The starting design was an antibody Fv set against the strands and loops of a minor tail protein.

Target: MSNIKIKDPQALKDYVIEWEDWLDGDTIATSTWTAPAGITVENESSTQTTATIWLSGGTLGAEYALVNHIITAAGREQDQTLTIRIRSR

Starting design: VH: QVQLQESGPGLVKPSQTLSLTCSFSGFSLSDYDYEVGWIRQPSGKGLEWLAHIDSDDKTDYNPSLKSRLTISKDTSKNQVSLKITSVTAADTAVYFCAHRSGDSPYRYYWGQGTLVTVSS VL: DIQMTQSTSSLSASVGDRVTITCRASQSVNGALNWYQQKPGKAVKLLIYYANNLNSGVPSRFSGSGSGTDYTLTISSLQQEDFATYFCQQIYILVYTFGQGTKLEIK

The predicted pose of the binder on its target:
């Protein structure tokens, strides 16, 4: 699963991190996202194995690293990074 | 752990095409979520980013050289290549390839570099 | 293009000194800044990624700080093996540009 994704500056689009392989039978209890300045988080959600973020905006040509932090039902914690590249498509 | 090795011609005559190859160990181009790029360093000068190609074959090029650059990958050989057409003495440099993963998008692994000299 | 400026091209210091190397961007790079070490005849080595994260295998005497346009690499107690050239790079907006480098010479 690639965590490097493309976004058109005018798009409002969702992106998903799939945690199932790292979880190894565990489940997501909480999911939080940290976004840098310059890109707008419109919504976030999670399932037992996935974390989703909805994004708008961004400067053409720029790159944004969004960090997803999870806490699992078993009490483990981990970060994964979603990299959003703003391109005209 | 990813390791990269550049390979090039050493010496190229002006107006010819320079071809460079980056080979990998600890990593396969059939994997997902990566990007391989090329950077060069002319003697006594700073580093200059040239191009990159990702796991989905998406490319970006330095606009100052875009008309002369082609980056490509050959998954069966586990190699990424860069071609620079119509070379001049200004293209004399050490050429590096570098790799990053989407999981760690700022953690670049660099090759050792290969010197290319453009001379008559 | 975002210009990356390292105002000091050469710096001399003694073993044990605290050394700072600065990098200024012509516009905000939003924390997307790496620090590299380059020694003659050696591969470029990543020290600090995304402003302040220490790369695996890099000694803890190296640290990074800064935000926006102003970034600093610090070596808390200089060692003999730290004799090298240090570069910053922004990875915020294509083209990914590098500072001109700061050569650290040990007295």
């Amino acid at each position: 699963m690639s965590n490097i994704k493309i976004k058109d500056p005018q798009a409002l689009k969702d992106y998903v991190i799939e945690w199932e392989d790292w979880l190894d039978g565990d489940t997501i209890a909480t999911s939080t996202w940290t976004a840098p300045a310059g890109i707008t988080v419109e919504n976030e959600s999670s399932t037992q194995t996935t974390a989703t973020i909805w994004l708008s905006g961004g400067t053409l040509g720029a790159e944004y690293a969004l960090v997803n932090h999870i806490i699992t039902a078993a009490g483990r914690e981990q970060d994964q990074t979603l990299t959003i590249r703003i391109r005209s498509r | 752990q990813v390791q990269l090795q550049e390979s090039g011609p050493g010496l190229v005559k002006p107006s010819q095409t320079l071809s460079l190859t980056c080979s990998f160990s600890g990593f396969s181009l059939s994997d997902y979520d990566y990007e391989v790029g090329w950077i060069r360093q002319p003697s006594g000068k700073g580093l200059e980013w040239l191009a990159h190609i990702d796991s989905d074959d998406k490319t970006d090029y330095n606009p100052s050289l875009k008309s002369r650059l082609t980056i490509s990958k050959d998954t069966s050989k586990n190699q990424v290549s860069l071609k620079i057409t119509s070379v001049t003495a200004a293209d004399t440099a050490v050429y590096f390839c570098a790799h990053r993963s989407g999981d760690s998008p700022y953690r670049y692994y660099w090759g050792q570099g290969t010197l290319v000299t453009v001379s008559s | 293009d975002i210009q990356m400026t390292q105002s000091t091209s050469s710096l001399s210091a003694s073993v044990g000194d605290r050394v700072t190397i600065t990098c200024r961007a012509s516009q905000s790079v939003n924390g997307a800044l790496n620090w590299y070490q380059q020694k003659p005849g050696k591969a470029v080595k990543l020290l600090i990624y995304y402003a302040n994260n220490l790369n695996s295998g890099v000694p803890s005497r190296f640290s990074g700080s800064g935000s926006g346009t102003d970034y600093t690499l610090t070596i808390s107690s200089l060692q003999q093996e730290d004799f090298a050239t240090y570069f910053c790079q922004q990875i915020y907006i294509l083209v990914y540009t590098f500072g001109q480098g700061t050569k650290l010479e040990i007295k």

All structures and binding outcomes here were predicted by computation, and none came from an assay. Residues are numbered sequentially along each chain, not by an antibody scheme.

The light chain's CDR-L3 lay along target G61 to Y64, pairing backbone with backbone. Heavy D33 held the target's N-terminal end, while heavy E35 and D60 formed salt bridges with target R85 and R87, respectively. CDR-H3 reached target E63, A65 and T81. Each mutant was made from the working design, the best so far, and compared with it.

## Mutant 1: light I93L

Light I93, in CDR-L3, rested against target G61 and A62. Swapping it for leucine was predicted to strengthen binding, and the swap was kept. Leucine met the same two residues, so the gain may reflect a better fit of its differently branched side chain against this small-residue patch.

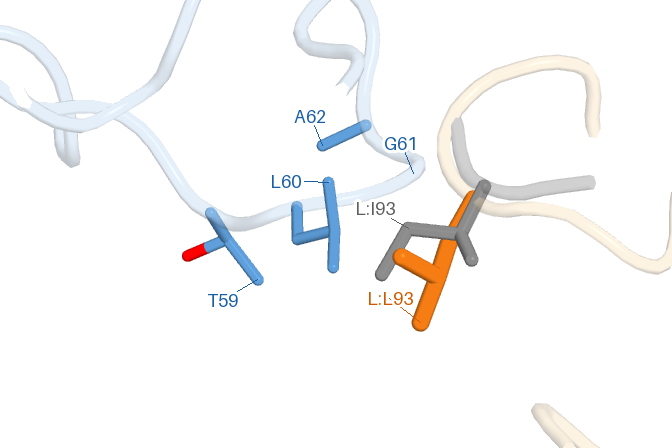
Light I93L beside target T59 to A62, with the old side chain in gray, the new one in orange and the target's residues in blue. The close-ups each come from a single predicted structure, whose polar contacts are dashed; some don't hold up in repeat predictions, and the text doesn't count them.

## Mutant 2: heavy P105L

Heavy P105, in CDR-H3, only grazed target T83. With leucine there, predicted affinity was far lower, and proline stayed. The mutant could not be placed reliably on the target. Leucine may have been too bulky where this loop approached the strands.

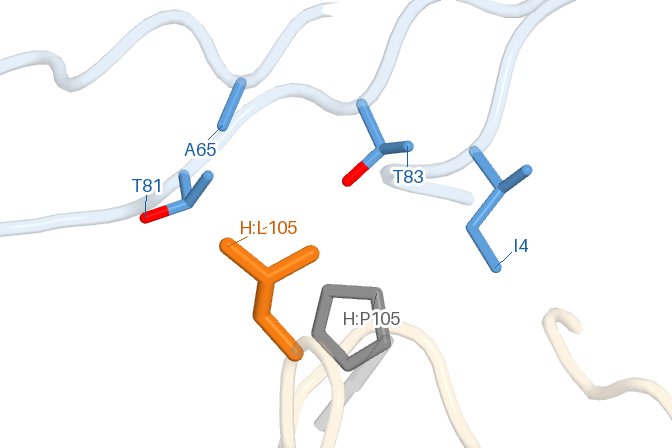
Heavy P105L with target I4, A65, T81 and T83.

## Mutant 3: heavy Y34F

Heavy Y34, in CDR-H1, had no consistent contact with the target. Removing its hydroxyl improved predicted binding, and F34 joined the working design. Phenylalanine also lacked a lasting contact, but hydrogen bonds appeared from heavy H52 to target R85 and from heavy R100 to target T83. The benefit was probably indirect, through the seating of neighboring loops.

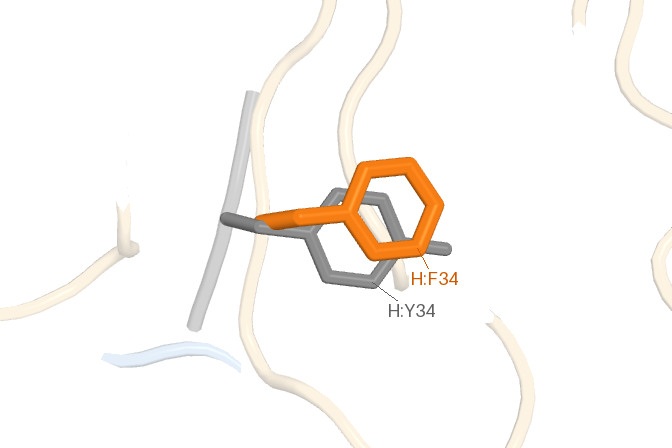
Heavy Y34F, with the earlier binder laid onto the new pose and no target residue near enough to draw.

## Mutant 4: heavy E35W

Heavy E35, in CDR-H1, lay against target I4 and formed a salt bridge with target R85. Tryptophan was predicted to weaken binding greatly and was set aside. No dependable pose emerged. A large neutral ring could not replace the charge pairing and probably crowded the site.

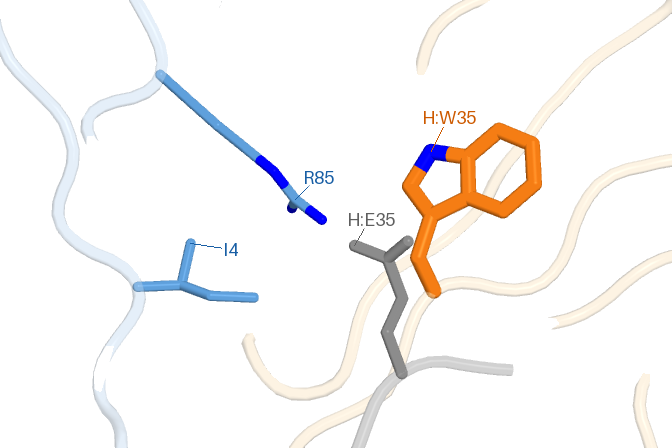
Heavy E35W with target I4 and R85.

## Mutant 5: light Y92V

Light Y92, in CDR-L3, covered target A62 and Y64, hydrogen-bonded to the latter, and paired its backbone with that of target E63. Predicted affinity decreased sharply with valine, so tyrosine remained. The mutant's placement was uncertain. Valine could in principle keep the backbone bond, which suggests that the ring's broad surface and hydroxyl mattered.

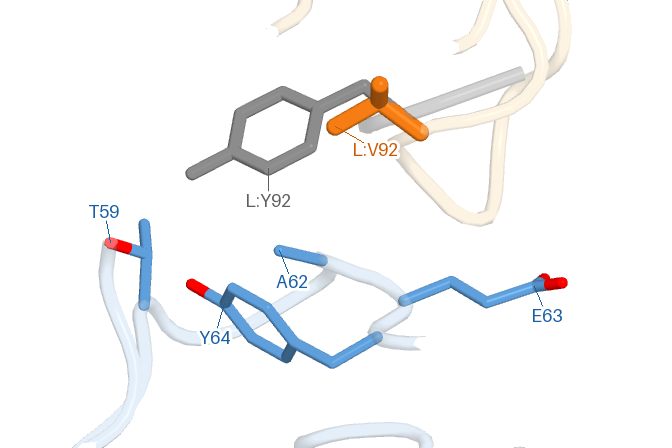
Light Y92V laid onto the earlier design's pose, with target T59, A62, E63 and Y64.

## Mutant 6: heavy R100S/Y108E

Both swaps fell in CDR-H3. Heavy R100 formed a salt bridge with target E63 and a hydrogen bond with target T83, while sitting near the like-charged target R85, which heavy Y108 brushed. The pair was expected to reduce affinity severely and was dropped. No reliable binding position was found. Losing arginine's polar contacts was a plausible cause, but neither swap was tested alone.

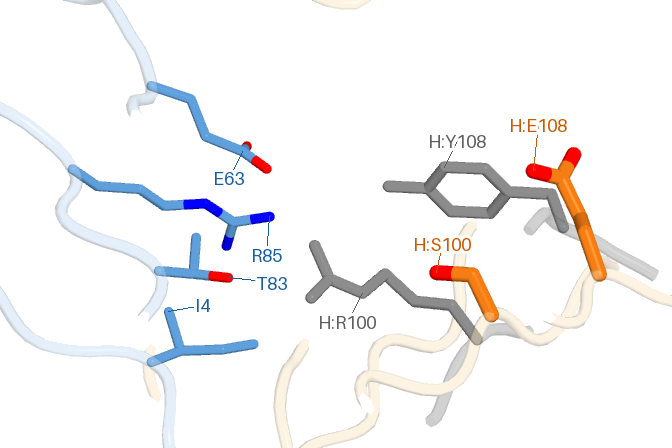
Heavy R100S/Y108E laid onto the earlier design's pose, with target I4, E63, T83 and R85.

## Mutant 7: heavy Y32D/light I91L

Heavy Y32, in CDR-H1, made no lasting target contact, and light I91, in CDR-L3, just reached target E63. Predicted affinity increased with the two swaps, and both were carried forward. Their own contacts stayed as sparse as before, but light Y96 gained a hydrogen bond to target R87. A small adjustment of the loops may have helped, though neither swap could be credited separately.

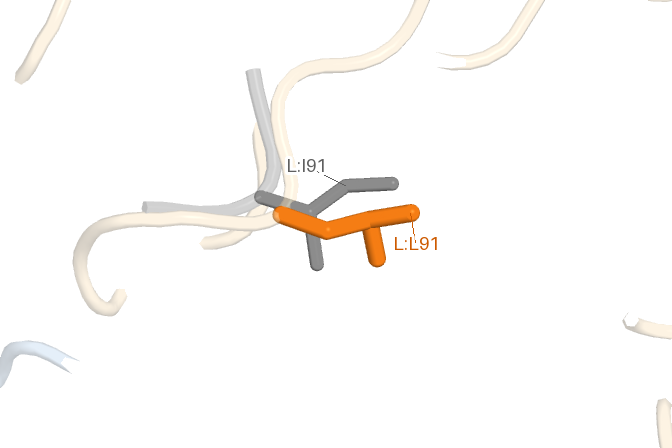
Light I91L, with no target residue close enough to draw.

## Mutant 8: heavy G102Q/D103S

In CDR-H3, heavy G102 and D103 both skimmed target N3 and T81, and the glycine also grazed target I4. Predicted binding was essentially unchanged by the swaps, and the working design stood. Glutamine lay against target S2 and I4, hydrogen-bonding to S2 and the backbone of N3 and I4, while serine only brushed N3. However, the bonds from heavy D33 to target S2 and heavy R100 to target T83 disappeared, so gains and losses may have cancelled.

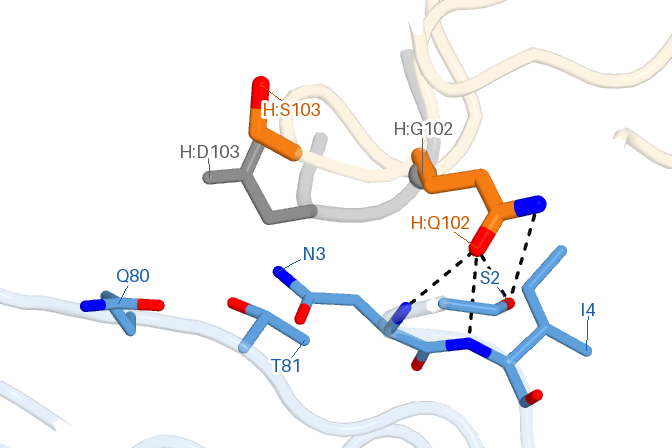
Heavy G102Q/D103S with target S2, N3, I4, Q80 and T81.

## Mutant 9: heavy E35Y

Heavy E35, still paired with target R85, was swapped for tyrosine. Predicted binding was greatly reduced, and glutamate stayed. Tyrosine touched target I4 and R85 and hydrogen-bonded to the arginine, which formed new salt bridges with heavy D54 and D60. Meanwhile, heavy H52 lost its bond to that arginine, and heavy R100 lost target I4 and T83. Together with the tryptophan mutant, this suggested that the site suited a compact acid better than an aromatic ring.

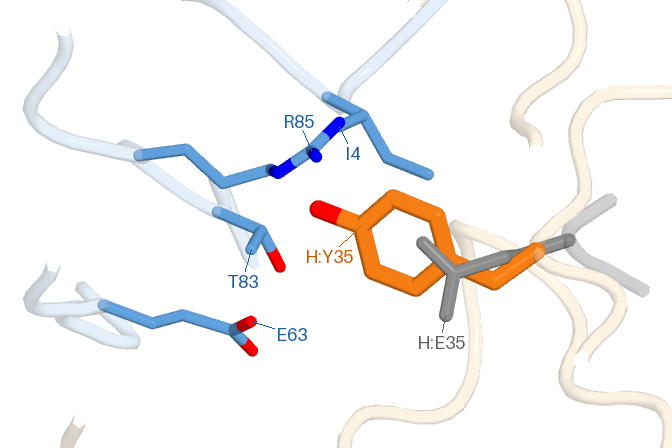
Heavy E35Y with target I4, E63, T83 and R85.

## Mutant 10: heavy P105V

Heavy P105 by now rested on target T81. Valine left predicted binding about the same and was not adopted. It kept that contact, while heavy D103 gained contact with target Q80 and a backbone hydrogen bond to T81. Target I4 exchanged heavy R100 for heavy K58 as a neighbor. Valine, being smaller than leucine, apparently fitted, but the added contacts brought no net benefit.

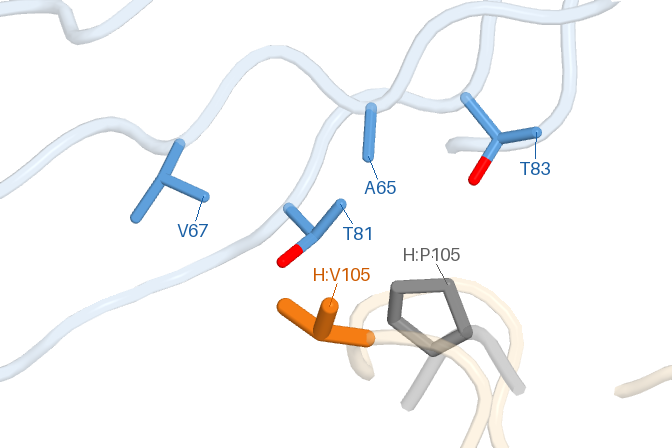
Heavy P105V with target A65, V67, T81 and T83.

## Mutant 11: heavy G102I/light N30F

Heavy G102 lightly touched target N3, I4 and T81, and light N30, in CDR-L1, hydrogen-bonded to the backbone of target A37. The double mutant had lower predicted affinity and was discarded. Isoleucine settled against target I4 and phenylalanine against A37, but the asparagine's bond was gone, as was that from heavy R100 to target T83. Nonpolar contact may not have repaid those losses, and each swap's share remained unknown.

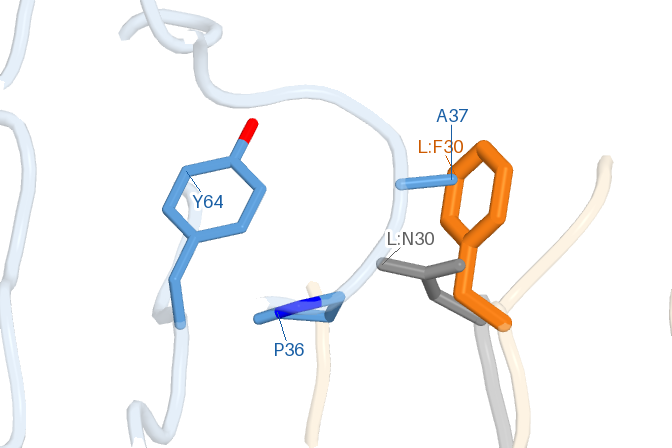
Light N30F with target P36, A37 and Y64.

## Mutant 12: heavy D54F/D103N

Heavy D54, in CDR-H2, made glancing contact with target S2 and I4, as heavy D103 did with target N3 and T81. The swaps were predicted to weaken binding markedly, and neither was kept. Phenylalanine lay on target R85, and asparagine just reached target M1. Heavy K58 lost target I6, and heavy R100 lost target I4 and T83. The ring's bulk or the removal of two negative charges may have unsettled the heavy chain's fit.

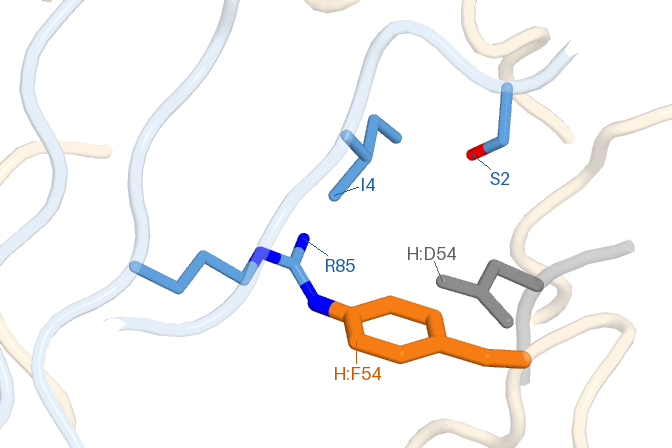
Heavy D54F with target S2, I4 and R85.

## Mutant 13: heavy P105N

Heavy P105, lying against target T81, was swapped for asparagine. Predicted affinity was higher, and N105 entered the working design. It retained the contact, heavy D103 gained target Q80 and a backbone bond to T81, and light Y96 closed against target E63. Valine had produced the same heavy D103 contacts without a gain, so those alone did not explain the result. A modest polar side chain may have suited this loop better than a nonpolar one.

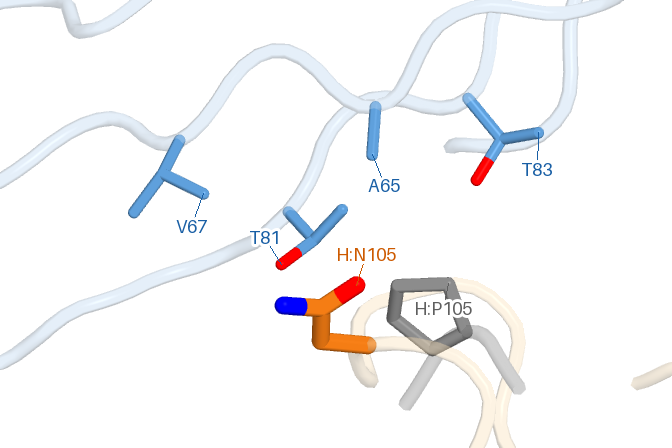
Heavy P105N with target A65, V67, T81 and T83.

## Mutant 14: light Y50W/L93I

Light Y50, in CDR-L2, sat on target A65, and light L93 on target G61 and A62. Predicted affinity decreased steeply with the pair, which was rejected. Tryptophan still met A65, but isoleucine retained only A62, and heavy D103 lost target Q80. Restoring isoleucine probably contributed, given the first mutant, while tryptophan's part could not be separated.

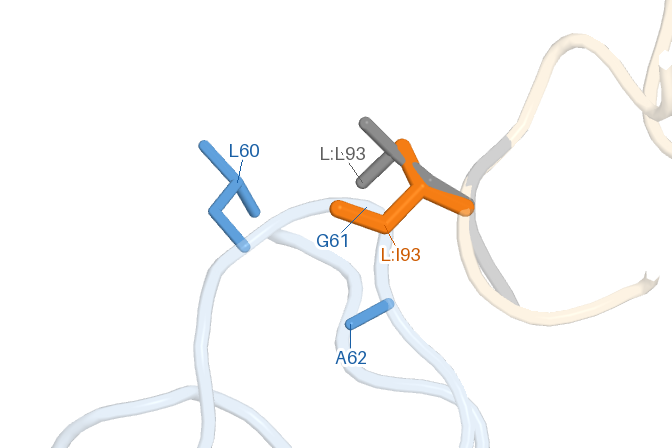
Light L93I with target L60, G61 and A62.

## Mutant 15: heavy H52E

Heavy H52, in CDR-H2, hydrogen-bonded to target R85. Glutamate there was expected to reduce affinity greatly, so histidine stayed. The acid did form salt bridges with target R85 and R87, and other binder residues gained contact with both arginines. However, heavy E35 lost target I4, and heavy K58 lost target I4 and I6. Another acid near heavy E35 and D60 may have crowded like charges and drawn contacts away from the target's N-terminal strand.

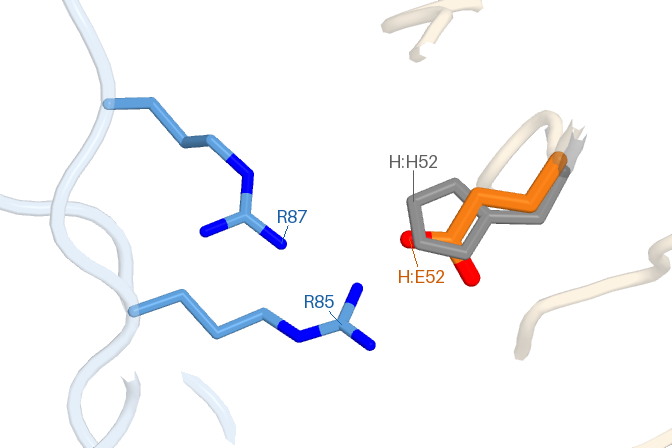
Heavy H52E with target R85 and R87, the earlier binder laid onto the new pose.

## The final design

Mutant 13 was the best overall, carrying heavy Y32D/Y34F/P105N and light I91L/I93L. Its predicted affinity was far higher than the starting design's, and its interface was modelled with confidence.

Final design: VH: QVQLQESGPGLVKPSQTLSLTCSFSGFSLSDDDFEVGWIRQPSGKGLEWLAHIDSDDKTDYNPSLKSRLTISKDTSKNQVSLKITSVTAADTAVYFCAHRSGDSNYRYYWGQGTLVTVSS VL: DIQMTQSTSSLSASVGDRVTITCRASQSVNGALNWYQQKPGKAVKLLIYYANNLNSGVPSRFSGSGSGTDYTLTISSLQQEDFATYFCQQLYLLVYTFGQGTKLEIK

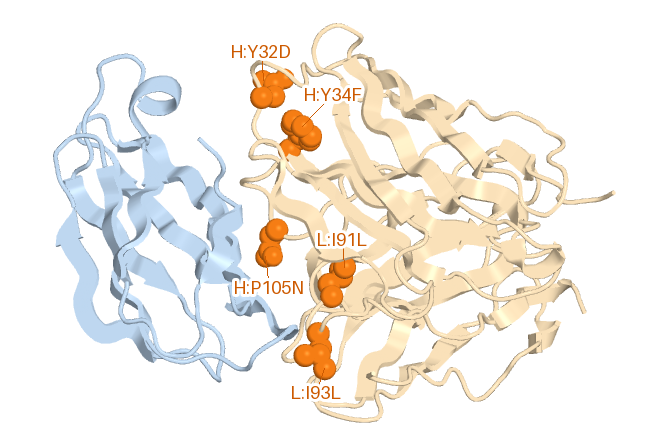
The final complex, with the target in pale blue, the binder in pale orange and the side chains that differ from the start as orange spheres.

## What the predictions favored

Along target G61 to Y64, the predictions favored tyrosine at light 92 and leucine at light 93, with backbone hydrogen bonds from light 92 and 94. Light Y96 linked target E63 and R87, and light N30 offered a polar partner to the backbone of target A37.

At target R85 and R87, the favored arrangement was an acid at heavy 35 and histidine at heavy 52, alongside the untested heavy D60. Heavy D33, K58 and R100 held the target's N-terminal stretch, with R100 also bonding to target T83. Beside target T81, heavy 105 did best with asparagine and tolerated proline or valine. Away from direct contact, phenylalanine was preferred to tyrosine at heavy 34.

The predictions argued against aromatic rings at heavy 35, leucine at heavy 105, valine at light 92 and an extra acid at heavy 52. They also cautioned against adding salt bridges or nonpolar contacts at the expense of the existing hydrogen bonds and the hold on the target's N-terminal strand.